Tuning an antibody Fv against a PqqD family protein

The starting design was an antibody Fv set against a PqqD family protein from Xanthomonadales. All structures and effects here came from computation, not experiment. Numbering is sequential along each chain.

Target: MTASATKITLASRVRPSASALIQPTGDEAIVLDITGERYYGLNEVGARLWALLISNPLLEDAHHRLLDEYTVTASDLERDLITIVDHLAEAGLVSVD

Starting design: VH: QVQLVQSGAEVKKPGSSVKVSCKASGGSLRNLLISWVRQAPGQGLEWMGWIIPIFGITNYAQKFQGRVIITADESSNTAYMELNSLKSEDTAVYYCAKVHFRNFKFIYDLGESYIDIWGQGTMVTVSS VL: DIVLTQTPLSLPVSLGDQASISCRSSQSLSNRRRRFYYHWYLQKPGQSPKLLIYKASNRASGVPDRFSGSGSGTDFTLKISRVEAEDLGVYFCSQNRGIPDYTFGAGTKLELK

Backbone model:
Amino acid sequence: MTASATKITLASRVRPSASALIQPTGDEAIVLDITGERYYGLNEVGARLWALLISNPLLEDAHHRLLDEYTVTASDLERDLITIVDHLAEAGLVSVD
Amino acid sequence: QVQLVQSGAEVKKPGSSVKVSCKASGGSLRNLLISWVRQAPGQGLEWMGWIIPIFGITNYAQKFQGRVIITADESSNTAYMELNSLKSEDTAVYYCAKVHFRNFKFIYDLGESYIDIWGQGTMVTVSS
Amino acid sequence: DIVLTQTPLSLPVSLGDQASISCRSSQSLSNRRRRFYYHWYLQKPGQSPKLLIYKASNRASGVPDRFSGSGSGTDFTLKISRVEAEDLGVYFCSQNRGIPDYTFGAGTKLELK
């Protein structure tokens, strides 16, 4: 029997939480989680991912756009995005549909 | 591994300022979180503030607000702590320290953190 | 402001004794979404503090397994199963939340009887 749980894939829709306030700092950003009273830093790629998800929550679109902007393989970026979104969801900074 | 080397001991008069340097090696200062902690003779540890150069932000303990300035010079890989309007109560060893925090590629969890590497300390004596 | 209260402030021991040091936070973690992280530092005479235990129970690199940390909520404990001469010094607990605004306890001096 294979147990199935909700998994994050490139088909997932990822929305920054209303409780997550972002403050750009040059090419980077700080995110305040109001609910948890906790700060996160986003490096350049993380800040760009956040901006892309704001405009279009489809992770596949963010994946496509980041491949155009950075030197990275499609498979490495896919793995990294899934891992990052999983951590953001665990922290309550994003919701995943 | 990151190492932190601080400037030498200083003797200062009341009302003057001191600027302690903290040079990092084994890693880029831009990517570090540097905290400043002092210890008066025979006393405990007192947090003063921190800087995160990559995000361009600082934070100061309320006790030092208005008297402390923490900066970073990425070109020399050196952080600085300047304490103004010195009083005899400011006689202490001043430490810079690297804060370890959890990160995941593009994300830094600044709340899941602890001080893991301390500089050797800088004795500042404030006397007439 | 958060206050960390360490007890005892002085702990005389004989080598080979078990030692126990307590740290209590003035603020509860009953606000279930916030996480407070507790750490322990050892400062030997004439030296900088060094990390001993991070996040309540994790030993830093090179710290012998005779050191253990435990606790939750407002009450945290550092134990040394068998005190050795190299363990003498001042132990500080610390706490942070949200961002690394550290609070330190007053210290516990572990010293020979």

Heavy CDR-H3 ran along the target's Tyr39 to Asn43 stretch, making backbone hydrogen bonds, and rested against the helix bearing Asp80, Ile84 and Leu88. Heavy CDR-H2 covered target Glu28 and Ile30, while the light loops sat near target Glu37, Arg38 and Tyr39.

The first variant, heavy p.Tyr108Trp with p.Glu112Arg, was classified as affinity-reducing in the prediction. Heavy Trp108 merely kept the tyrosine's contacts with target Gly41. Heavy Arg112 brought positive charge near target Arg38, a likely repulsion, and heavy Asp109 lost its salt bridge to that arginine.

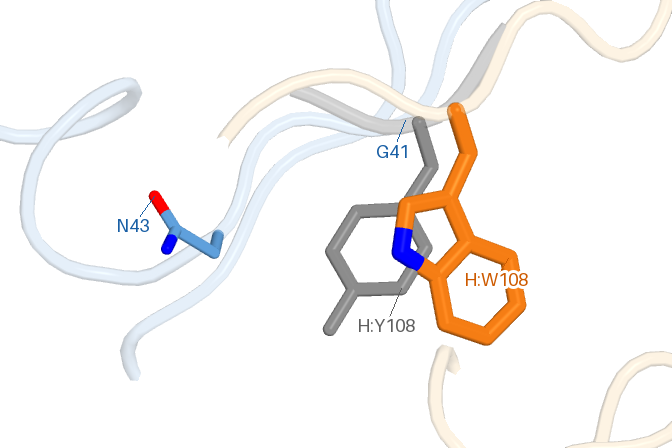
Heavy p.Tyr108Trp near target Gly41 and Asn43, with the old side chain gray, the new one orange and target residues blue. Dashes in these pictures mark polar contacts in a single prediction; the description keeps to bonds found in a majority of the models.

Taken as a pair, heavy p.Asp109Gln and light p.Arg33Asn were predicted to disfavor binding. Neutral heavy Gln109 still lay against target Tyr40 but gave up the Arg38 salt bridge, which passed to heavy Glu112. Light Asn33 lost the arginine's contact with target Thr35.

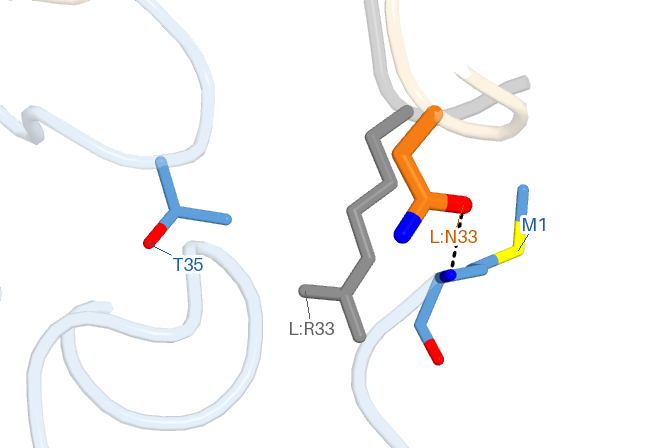
Light p.Arg33Asn with target Met1 and Thr35.

Carrying heavy p.Phe55Asp and p.Ile107Val, the modelled complex appeared far less stable than the running best. No reliable pose emerged. Heavy Phe55 had covered target Glu28 and Ile30, where an acid probably fit poorly, and valine offered less bulk for target Leu42, Ile84 and Leu88.

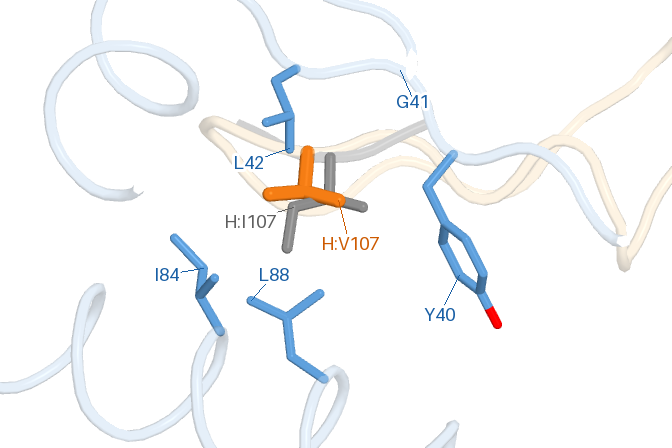
Heavy p.Ile107Val among target Leu42, Ile84 and Leu88.

Heavy p.Phe104Tyr with light p.Arg35Asp was classed as affinity-enhancing by prediction and became the running best. Heavy Tyr104 lay against target His87 as before. Light Asp35 made no lasting contact, but the mutation removed a positive charge beside target Arg38, which now paired with heavy Glu112. Less repulsion may explain the gain.

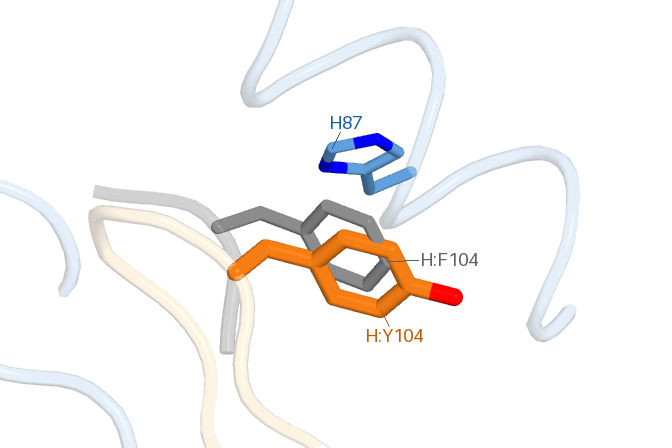
Heavy p.Phe104Tyr beside target His87.

Together, heavy p.Phe55Ser and p.Ile107Asn were predicted to disfavor binding strongly. Heavy Ser55 only grazed the surface the ring had covered. Heavy Asn107 hydrogen-bonded to target Tyr40 but left Leu42, His87 and Leu88, apparently a poor trade for nonpolar burial.

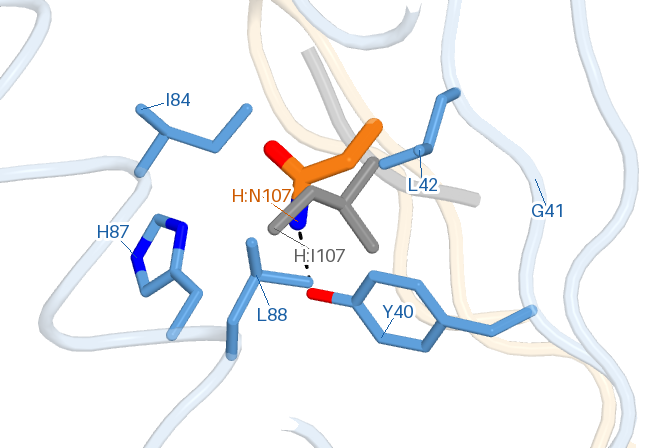
Heavy p.Ile107Asn with target Tyr40, Leu42, Ile84 and Leu88.

With heavy p.Ile107Phe and p.Tyr108Arg, the modelled complex appeared more stable, and both were carried forward. Heavy Phe107 reached further across the hydrophobic patch, adding target Tyr40 and Leu93. Heavy Arg108 kept the backbone bond to target Gly41 and took over the Glu28 salt bridge from heavy Arg30. Either could have helped.

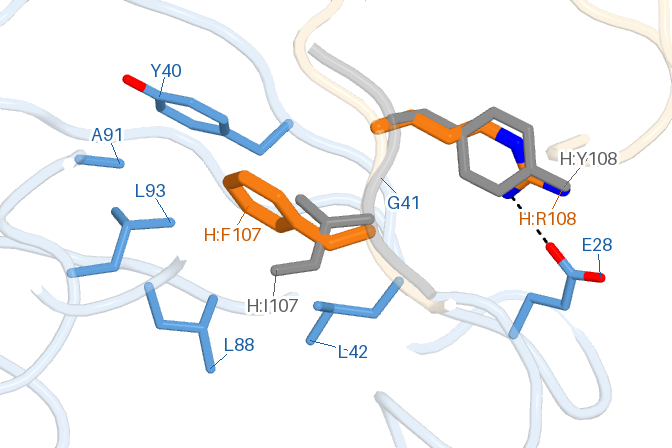
Heavy p.Ile107Phe and p.Tyr108Arg with target Glu28, Tyr40, Leu42 and Leu93.

Heavy p.Phe55His and p.Glu112Asp with light p.Asn31Asp ranked as affinity-enhancing in the model, giving a new running best. Heavy His55 covered less surface but hydrogen-bonded to target Thr25, a plausible benefit of a polar ring. Heavy Asp112 still only brushed target Arg38, and light Asp31 held no steady contact.

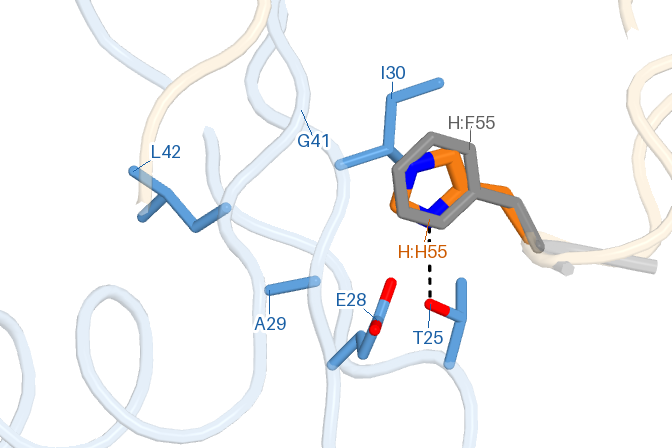
Heavy p.Phe55His near target Thr25, Glu28 and Ile30.

As a set, heavy p.His55Val, p.Phe106Gly and p.Asp109Ala were expected to disfavor binding strongly. The pose was unreliable. The mutations removed the groups that had bonded to target Thr25, covered Val45 and Ile84, and paired with Arg38, so no single cause stood out.

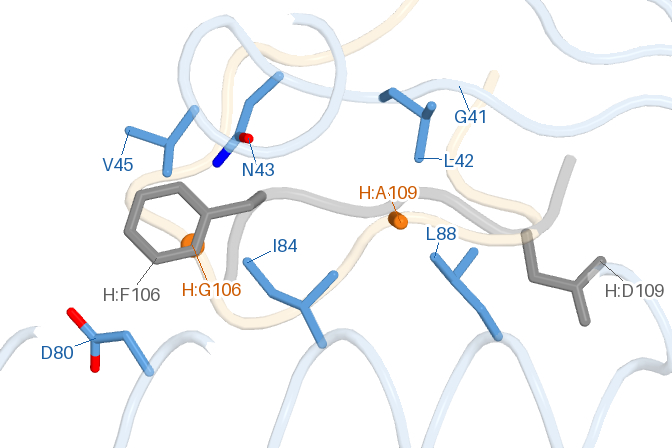
Heavy p.Phe106Gly and p.Asp109Ala with target Asn43, Val45 and Ile84.

Carrying heavy p.Tyr104Pro and p.Phe107Trp, the complex was predicted to be far less stable, with no trustworthy pose. Proline may have bent the loop beside target His87, or tryptophan may have overfilled the space by target Leu42 and Leu88.

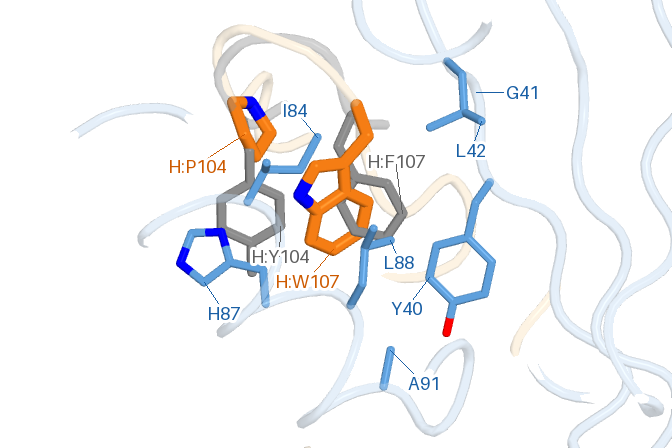
Heavy p.Phe107Trp and p.Tyr104Pro near target Leu42, His87 and Leu88.

Heavy p.Ile54Leu with p.Phe107Ile came out as affinity-neutral in the prediction and was not kept. Heavy Leu54 touched target Glu28 as isoleucine had. Heavy Ile107 lost target Leu93 but held the rest of the patch, suggesting that a ring was not essential there.

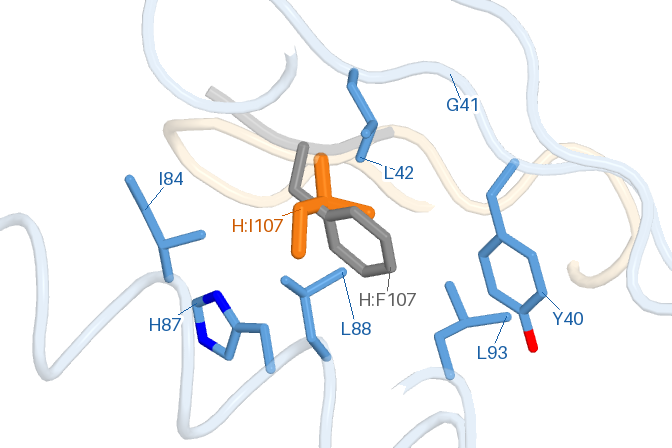
Heavy p.Phe107Ile among target Tyr40, Leu42, Leu88 and Leu93.

Taken together, heavy p.Asp109Trp and light p.Arg34Phe were computed to disfavor binding strongly. No dependable pose was found. Light Arg34 had no steady contact by then, so the likelier cause was a bulky ring replacing the acid paired with target Arg38.

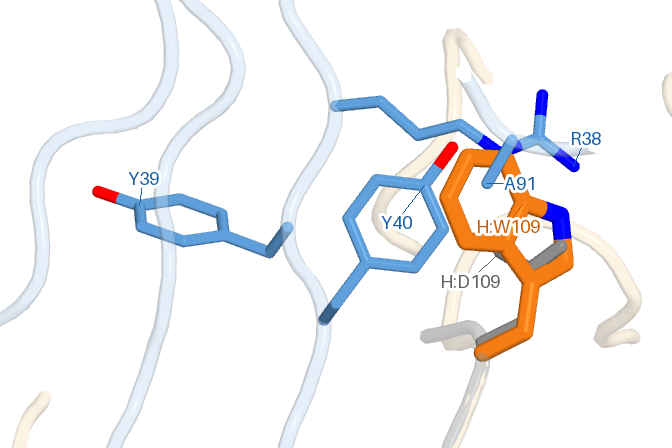
Heavy p.Asp109Trp near target Arg38 and Tyr40, laid onto the earlier design's pose.

With heavy p.Val99Ile, p.Arg108Pro and p.Asp112Thr, the modelled complex appeared far less stable, and its pose was uncertain. Heavy positions 99 and 112 had made little or no contact. Proline at heavy 108, however, lacked both the charge for target Glu28 and an amide hydrogen, probably upsetting the pairing with Gly41.

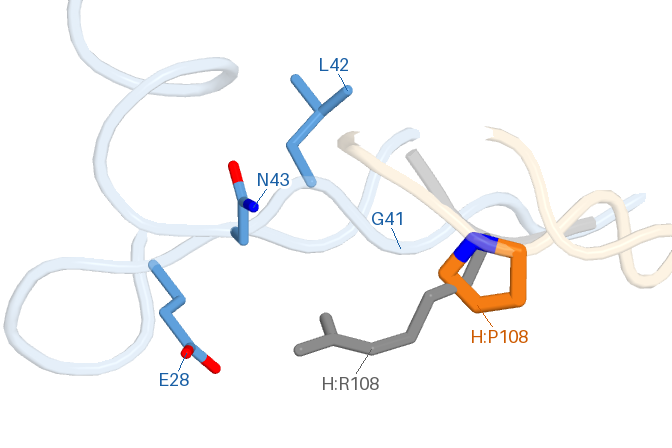
Heavy p.Arg108Pro beside target Glu28 and Gly41.

Heavy p.Trp50Lys and p.Phe107Ile with light p.Arg97Met were classed as affinity-reducing by prediction. Heavy Lys50 left target Tyr39, light Met97 lost the salt bridge to target Glu37, and light Gly98 lost its backbone bond to target Tyr39. Since heavy Ile107 had been tolerated earlier, these losses seemed the likelier cause.

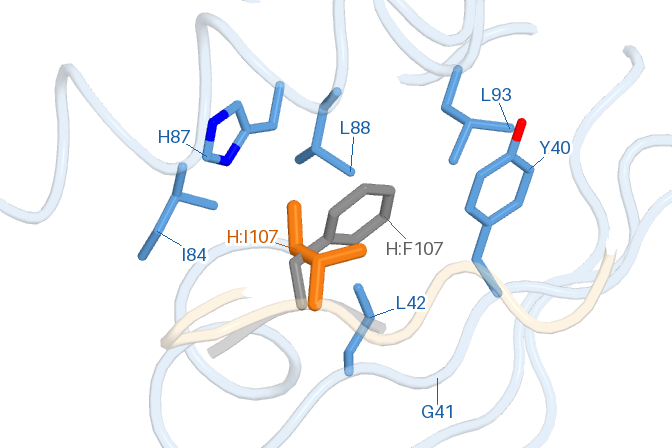
Heavy p.Phe107Ile with target Tyr40, His87, Leu88 and Leu93.

In combination, heavy p.Ile54Leu, p.Arg108Gly and p.Asp109Ser were predicted to disfavor binding strongly. The model gave no credible pose. The leucine had been tolerated before, whereas the other mutations removed the charges facing target Glu28 and Arg38, and glycine may have loosened the loop.

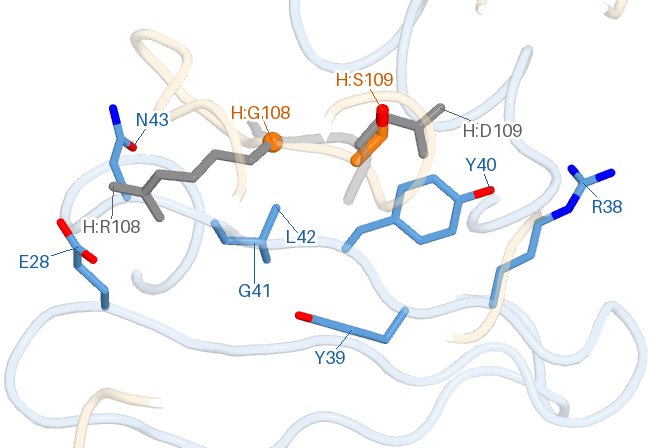
Heavy p.Arg108Gly and p.Asp109Ser with target Glu28, Arg38 and Gly41.

Carrying heavy p.Asp109Gln and light p.Arg34Ser, the modelled complex appeared less stable than the running best. Heavy Gln109 again kept target Tyr40 and lost the Arg38 salt bridge, though heavy Gly111 gained a backbone bond to target Tyr39. Light position 34 had no steady contact either way, pointing to the missing acid.

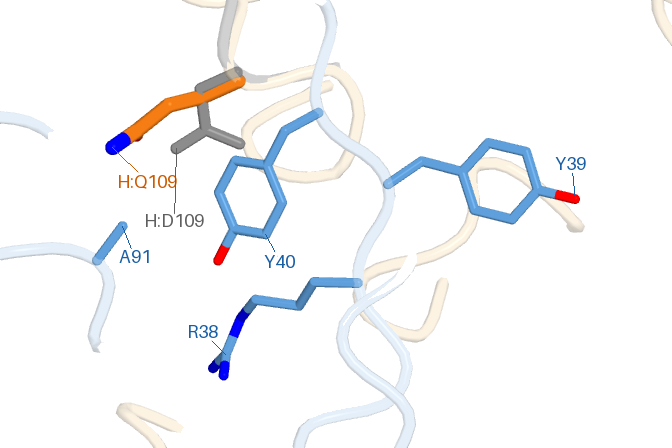
Heavy p.Asp109Gln beside target Arg38 and Tyr40.

Heavy p.Tyr104Met and p.Phe106Trp with light p.Ile99Thr were predicted to be affinity-enhancing and became the running best. Heavy Trp106 kept the backbone bond to target Asn43 and extended to Leu77 and Leu81, extra burial that plausibly helped. Heavy Met104 stayed on target His87, while light Thr99 kept target Tyr39 but let go of Glu37.

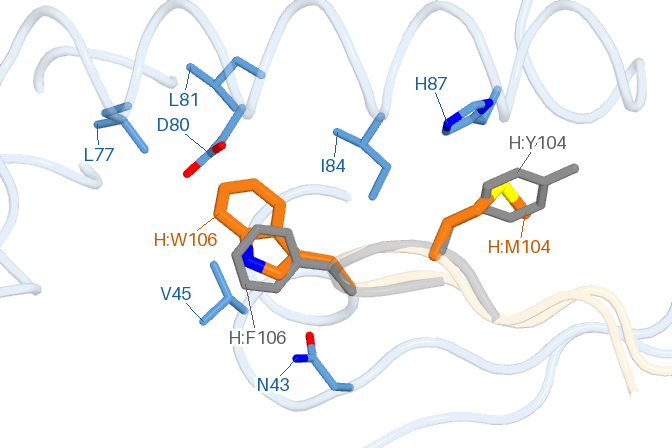
Heavy p.Phe106Trp and p.Tyr104Met with target Val45, Leu77, Leu81 and His87.

Taken together, heavy p.Phe107Tyr and p.Leu110Ile with light p.Gly98Ala were expected to disfavor binding. Heavy Tyr107 lost target Leu93, perhaps because its hydroxyl suited the patch poorly. Heavy Ile110 and light Ala98 kept their backbone bonds to target Tyr39, and the alanine also touched target Arg38, so the contacts only partly explained the decline.

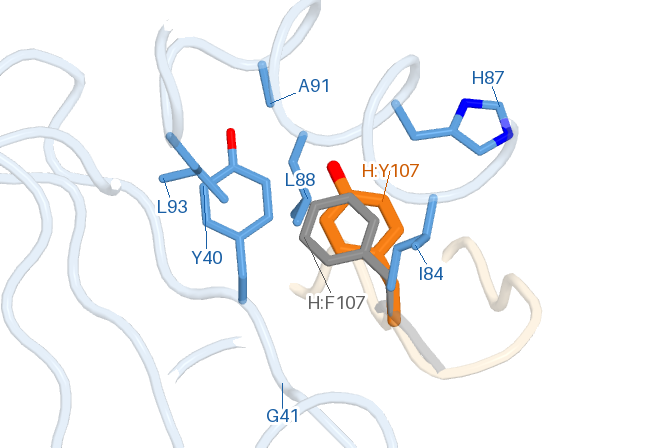
Heavy p.Phe107Tyr among target Tyr40, Leu88 and Leu93.

The best design overall was the variant that introduced heavy Trp106. It had a confidently modelled interface and was predicted to bind far better than the start. It carried heavy p.Phe55His, p.Phe104Met, p.Phe106Trp, p.Ile107Phe, p.Tyr108Arg and p.Glu112Asp, plus light p.Asn31Asp, p.Arg35Asp and p.Ile99Thr.

Final design: VH: QVQLVQSGAEVKKPGSSVKVSCKASGGSLRNLLISWVRQAPGQGLEWMGWIIPIHGITNYAQKFQGRVIITADESSNTAYMELNSLKSEDTAVYYCAKVHFRNMKWFRDLGDSYIDIWGQGTMVTVSS VL: DIVLTQTPLSLPVSLGDQASISCRSSQSLSDRRRDFYYHWYLQKPGQSPKLLIYKASNRASGVPDRFSGSGSGTDFTLKISRVEAEDLGVYFCSQNRGTPDYTFGAGTKLELK

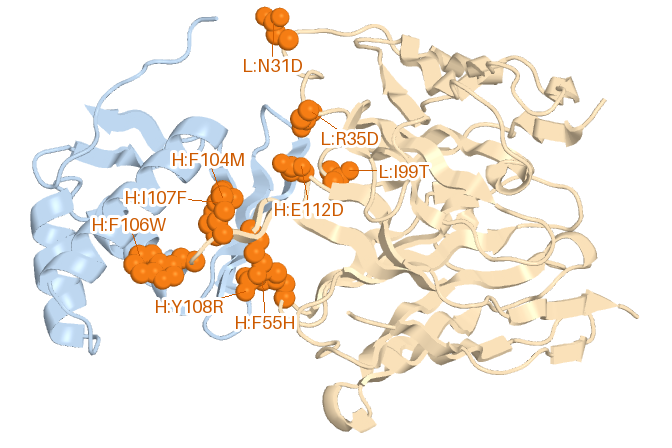
The whole final complex, with the target pale blue, the binder pale orange and side chains that differ from the start as orange spheres.

Although no mutation was tested alone, the predictions favored a CDR-H3 that paired its backbone with target Tyr39, Gly41 and Asn43 through heavy 110, 108 and 106. They favored a large aromatic at heavy 106 against target Val45, Leu77, Leu81 and Ile84, and phenylalanine or isoleucine at heavy 107 against target Tyr40 and Leu88. Around that core, they preferred arginine at heavy 108 for target Glu28, aspartate at heavy 109 for target Arg38, and a ring at heavy 55, with histidine able to bond to target Thr25. They argued against added positive charge near target Arg38, any tested replacement of heavy Asp109, small residues at heavy 55, small, polar or oversized ones at heavy 107, and new proline or glycine in the contacting stretch of CDR-H3.